# A minibinder against a Halomonas antitoxin domain

The starting design was a 66-residue, three-helix minibinder that lay against a helical face of its target, the antitoxin Xre/MbcA/ParS-like toxin-binding domain-containing protein from Halomonas. All structures and binding changes described here came from computation, and none was measured.

Target sequence: MSRQRYTEEFKVEAIKQVTERGHPVAEVVDAEAVLDYVVNVFEDADIAREWLHCEVPALSGSRPMDLLGTSRGRQSIREALGKIECGEFS

Starting design: MSEKELEEEAEKERNIFFAMLEKVDSELAEKIKKIFEKMSAEEQLAYAKFGIKILKLFGDDFLKNQ

Helix 3 of the binder made most of the contacts. Its first turns met the target's Val25 and Val28, its middle covered Ile15, Val18, Glu32 and Leu35, and its far end reached Leu52 and His53. Helix 2 leaned on the target's Thr19. Each candidate was made from the working design, the best so far, and compared with it.

## Helix 3 and its neighbours

The first candidate combined F17Y in helix 1 with E43F in helix 3, and it was predicted to bind worse. The binder's Phe17 had grazed the target's Ile15, and Glu43 had rested against its Val25. With the new aromatics no reliable pose emerged, so the contacts could not explain the decline.

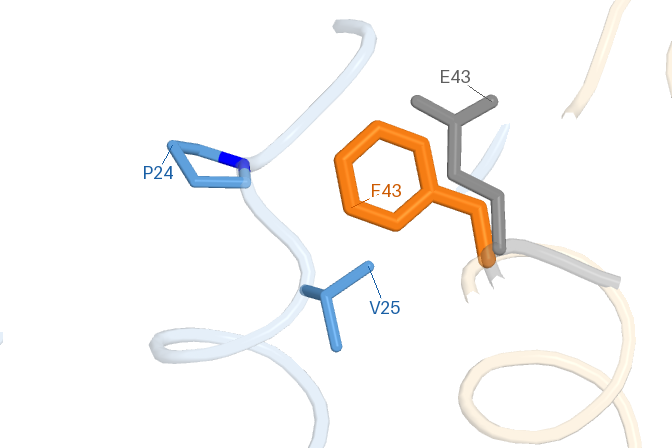
E43F near the target's Pro24 and Val25, laid onto the earlier pose, with the old side chain gray, the new one orange and target residues blue. In every panel, a dashed line is a polar contact in that particular model; the text goes by what most predictions agree on, which may be fewer bonds.

K49R and G51A, both in helix 3, improved predicted binding and were kept. Arg49 touched the target's Glu32 more lightly than lysine had, while the binder's Lys53 gained a salt bridge to it. Position 51 made no lasting target contact either way, though alanine generally steadies a helix better than glycine. Either substitution could have helped.

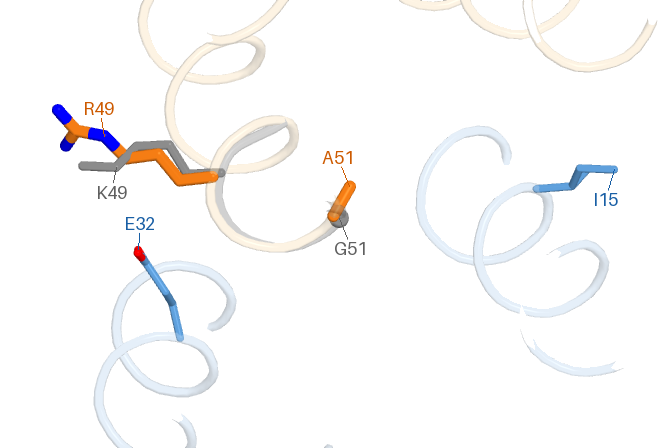
K49R and G51A with the target's Ile15 and Glu32.

Next came L28Y in helix 2 and F50L in helix 3, a pair predicted to bind better. Leu28 had made no stable target contact, but tyrosine lay against the target's Val12 and Lys16 and hydrogen-bonded to Glu20, using both ring and hydroxyl. Leu50 kept phenylalanine's contacts with the target's Val28, Ala31 and Glu32, and traded Leu35 for Val18. Both entered the working design.

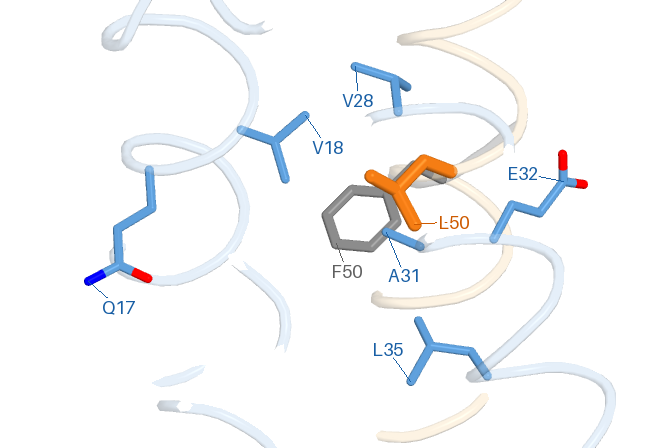
F50L among the target's Val18, Val28, Ala31, Glu32 and Leu35.

## The far end of helix 3

With K53P and L57A, predicted binding became far worse. The binder's Lys53 had formed a salt bridge with the target's Asp36, and Leu57 had nestled among its Leu35, Val39 and Leu52. The candidate had no dependable pose. Proline lacks a backbone NH and may have broken the helix, while alanine offers little to a hydrophobic hollow.

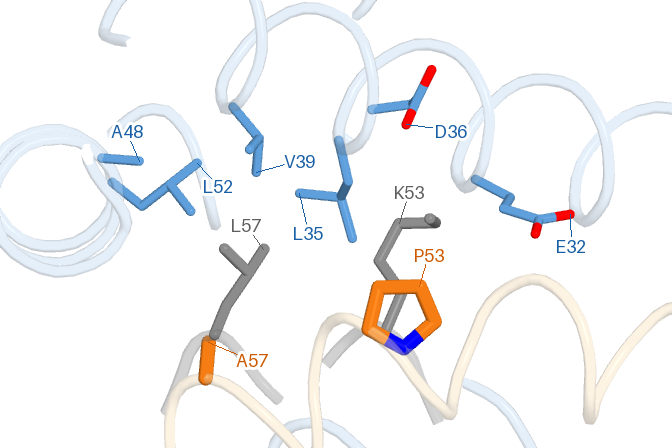
K53P and L57A laid onto the earlier pose, near the target's Glu32, Leu35, Asp36, Val39 and Leu52.

F58M left predicted binding about the same and was not adopted. Like phenylalanine, methionine met the target's Phe10 and Met65, but it exchanged Leu52 and His53 for Lys11. A flexible hydrophobic side chain could apparently stand in for the ring.

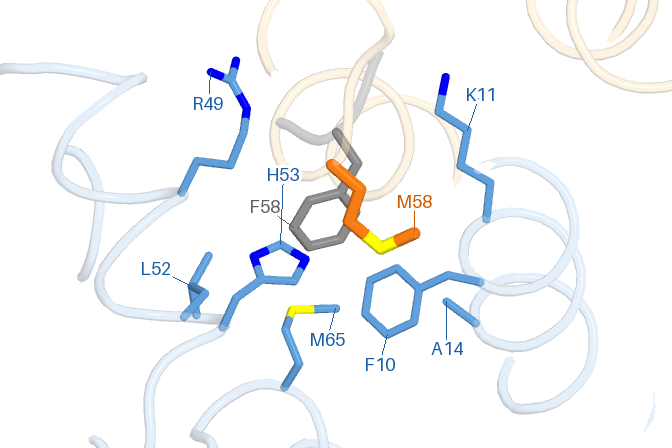
F58M with the target's Phe10, Lys11, Leu52, His53 and Met65.

The candidate carrying L55V and F58V was predicted to bind worse. Leu55 had contacted the target's Lys11, whereas valine only brushed its Ile15. Val58 held the target's His53 and Met65 but lost Phe10 and Leu52. Valine is short and a weaker helix former than leucine, so reach and helix stability may both have suffered.

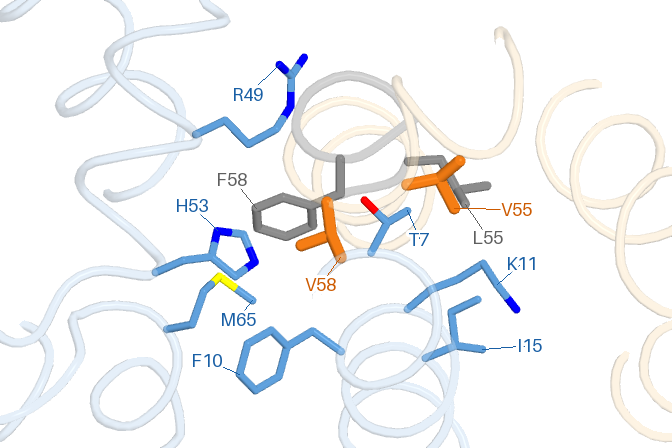
L55V and F58V with the target's Phe10, Lys11, Ile15, His53 and Met65.

L50A with L57Y also gave worse predicted binding. Ala50 lost the target's Val18 and Ala31, though it picked up Val29. Tyr57 gained a hydrogen bond to the target's Asp36 but gave up Leu52, and the binder's Tyr28 lost its bond to Glu20. The new polar contact seemingly could not repay the losses.

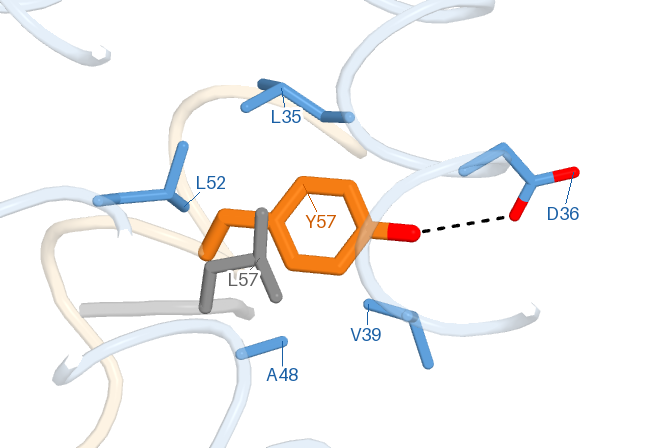
L57Y with the target's Leu35, Asp36, Val39 and Leu52.

## Around the target's Thr19

F17A and M39R together made little difference to predicted binding. Alanine dropped Phe17's contact with the target's Ile15. In the loop after helix 2, Met39 had only skimmed the target's Thr19, while arginine hydrogen-bonded to the backbone of Thr19 and Glu20. Gain and loss may have cancelled, and neither substitution was kept.

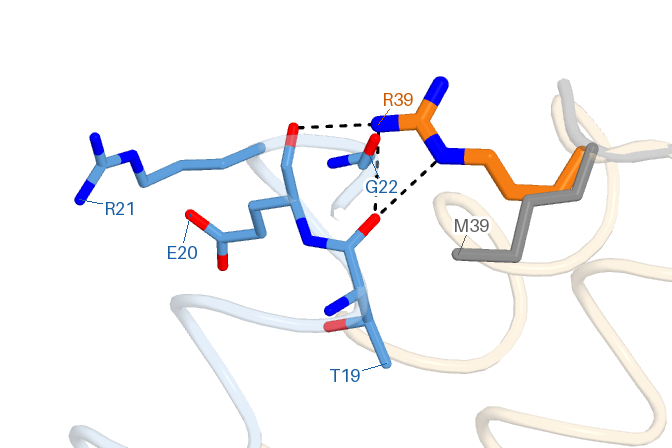
M39R beside the target's Thr19, Glu20, Arg21 and Gly22.

Pairing I32T with Y47N produced a predicted tie, leaving the working design unchanged. Thr32 let go of the target's Thr19. Tyr47 had covered the target's Val18, Thr19 and Val28 and hydrogen-bonded to the His23 backbone, but asparagine reached only Val28. Meanwhile the binder's Tyr28 gained a hydrogen bond to Thr19, perhaps compensating.

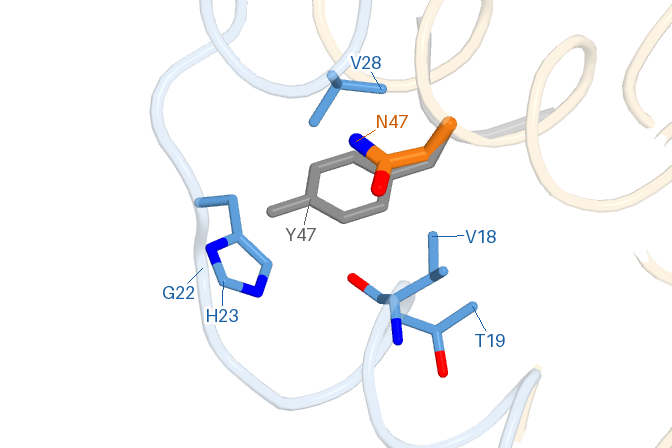
Y47N with the target's Val18, Thr19, His23 and Val28.

## The two ends of helix 3

A candidate with E43I and L57F was predicted to bind far worse. Glu43 had sat by the target's Val25 and Leu57 among its Leu35, Val39 and Leu52, but the new complex could not be placed with confidence. A rigid ring may have crowded the hollow, though the loss of glutamate could equally have mattered.

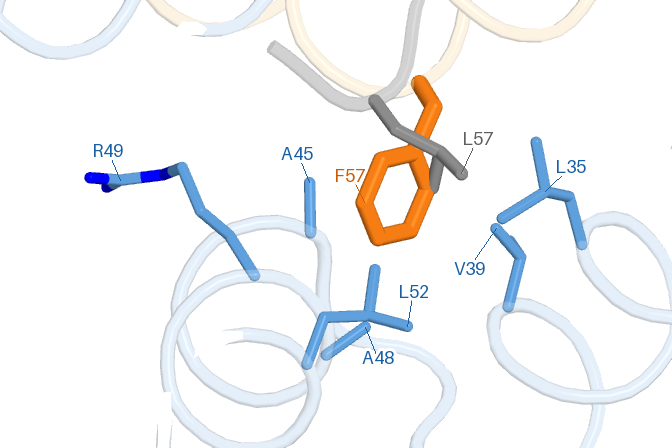
L57F with the target's Leu35, Val39, Arg49 and Leu52.

L57A on its own made predicted binding worse. Alanine lost the target's Leu35 and Val39 and made only glancing contact with Arg49, Leu52, His53 and Met65, suggesting that leucine's bulk was needed. The decline was smaller than when K53P came with it, so the proline had probably added damage of its own.

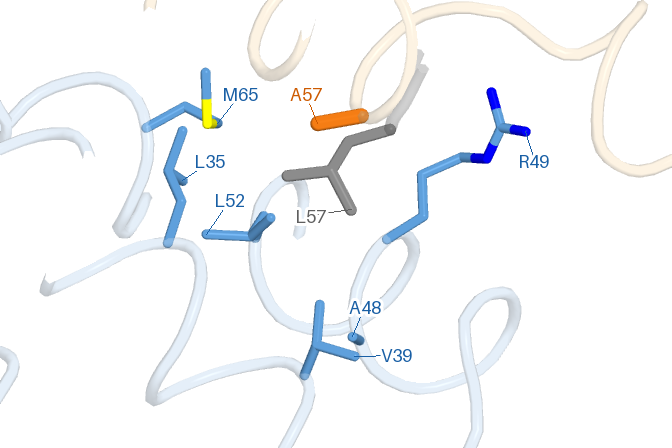
L57A with the target's Leu35, Val39, Arg49, Leu52 and Met65.

## Helix 2 and the binder's position 47

I32T alone was predicted to bind better and was carried forward. Threonine touched the target's Thr19 only faintly where isoleucine had pressed against it, but the binder's Tyr28 again gained a hydrogen bond to Thr19, along with closer contact with Glu20. The smaller neighbour may have given the tyrosine room. In hindsight, Y47N had probably cancelled this benefit.

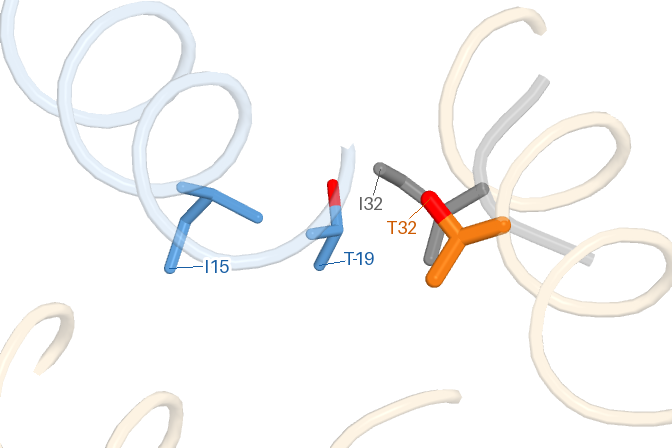
I32T with the target's Ile15 and Thr19.

Predicted binding improved with Y47I and D60P, and both joined the working design. Ile47 kept hydrophobic contact with the target's Thr19 and Val28, while giving up Val18 and the hydrogen bond to the His23 backbone. In the loop after helix 3, Asp60 had barely reached the target's Thr7 and Arg49, whereas proline settled against Lys11 and may have stiffened the loop. Their separate contributions remained unknown.

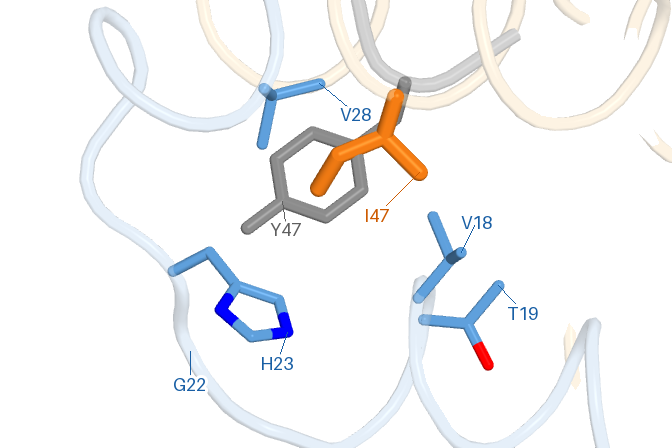
Y47I with the target's Val18, Thr19, His23 and Val28.

Y28L and I47R yielded a candidate predicted to bind worse. Leu28 kept only the target's Lys16, losing Val12 and the hydrogen bonds to Thr19 and Glu20. Arg47 bonded to the backbone of the target's Val18 and His23 but left Thr19, and the binder's Glu42 and Ala46 lost contact with the target. Backbone hydrogen bonds at position 47 apparently could not make up for all this.

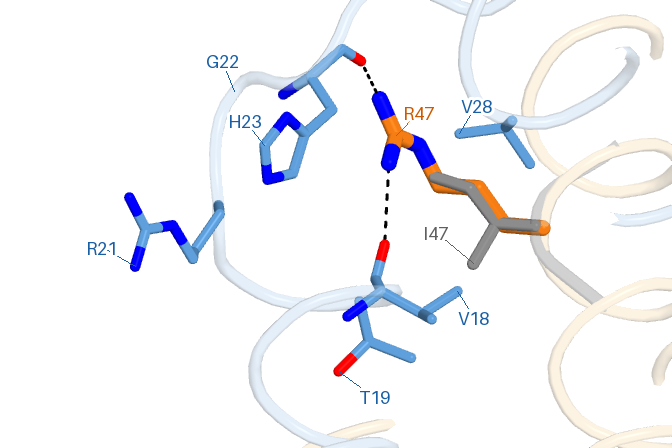
I47R with the target's Val18, Thr19, His23 and Val28.

## The rim of the interface and the tail

A19S, in helix 1, was essentially neutral for predicted binding and was set aside. Neither alanine nor serine made a lasting target contact, so the added hydroxyl had no partner across the interface.

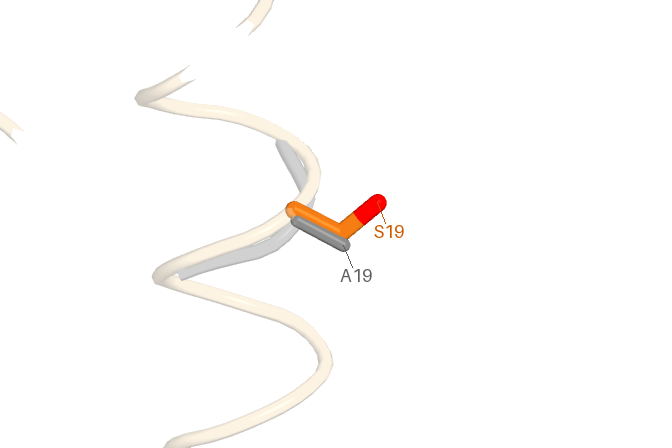
A19S, with no target residue close enough to be drawn.

F36Y and F58R were predicted to bind far worse. In helix 2, tyrosine lost Phe36's faint contact with the target's Thr19. Arg58 abandoned the target's Leu52, His53 and Met65 and lay beside Lys11, positive charge against positive charge. The pose shifted, and the binder's Tyr28 lost its bond to Thr19. Repulsion and an uncovered hydrophobic patch were plausible causes, though F36Y may have contributed.

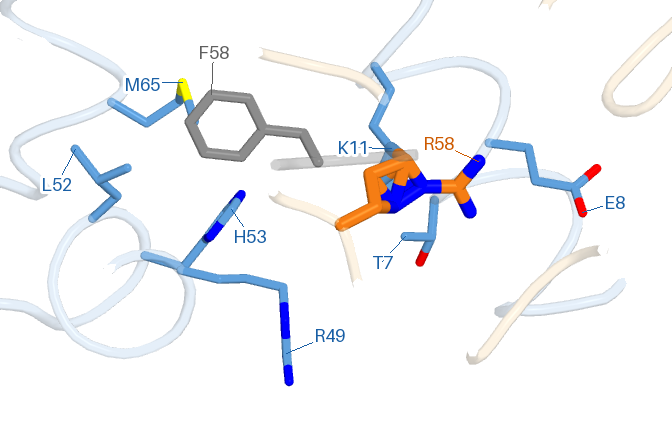
F58R with the target's Lys11, Leu52, His53 and Met65.

In the tail, P60V with F62A led to worse predicted binding. Valine lost proline's contact with the target's Lys11 and only grazed Thr7. Position 62 had no stable target contact before or after, so any effect there was probably indirect.

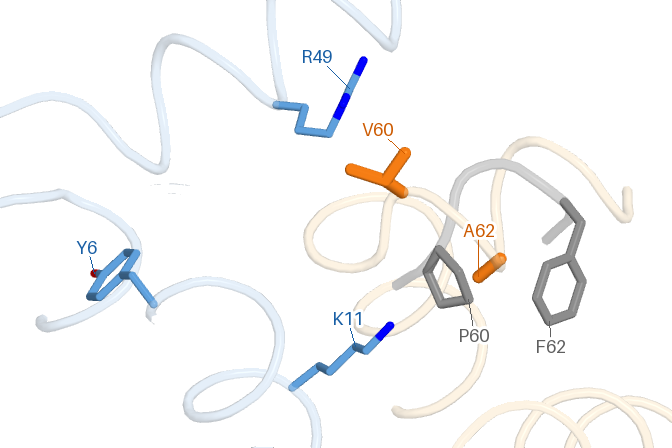
P60V and F62A with the target's Tyr6, Lys11 and Arg49.

E42F with P60E was likewise predicted to bind worse. Phe42 met the target's Val25 just as glutamate had. Glu60, like valine before it, left the target's Lys11 for a slight touch on Thr7, and the binder's Phe58 lost Leu52. The repeated pattern suggested that proline helped position the tail, although it was never changed alone.

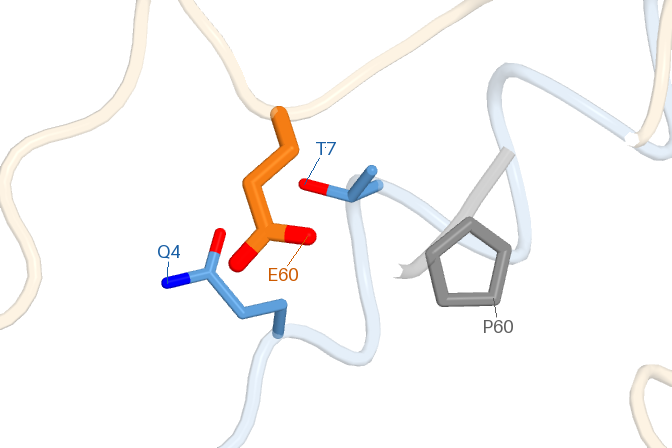
P60E near the target's Gln4 and Thr7, with the old binder laid onto the new pose.

## What this target wants from a binder

The best design carried L28Y, I32T, Y47I, K49R, F50L, G51A and D60P. It was predicted to bind far better than the start, with a confidently modelled interface.

Final design: MSEKELEEEAEKERNIFFAMLEKVDSEYAEKTKKIFEKMSAEEQLAIARLAIKILKLFGPDFLKNQ

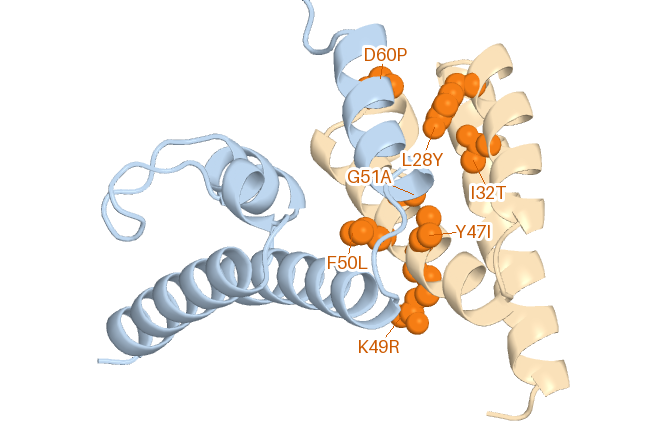
The final complex, with the target pale blue, the binder pale orange and the side chains that differ from the start as orange spheres.

The predictions favored a hydrophobic stripe along the binder's helix 3. Ile47 and Leu50 covered the patch around the target's Val28, Ile54 and Leu55 met its Ile15, and Leu57 met its Leu35. Leucine did best at position 57, while position 58 took a large hydrophobic side chain, phenylalanine or methionine.

Around that stripe, the favored designs had Lys53 pairing with the target's Glu32 and Asp36, and Pro60 against its Lys11. On helix 2, Tyr28 hydrogen-bonded to the target's Thr19 and Glu20, with the smaller threonine nearby at position 32.

The predictions argued against proline within helix 3, short side chains at binder positions 50, 55, 57 and 58, aromatics at 57, hydrophobic replacements for Glu43, and a positive charge at 58 beside the target's Lys11. Most of these warnings came from paired substitutions, so the firmest were those against alanine at position 57 and proline at 53.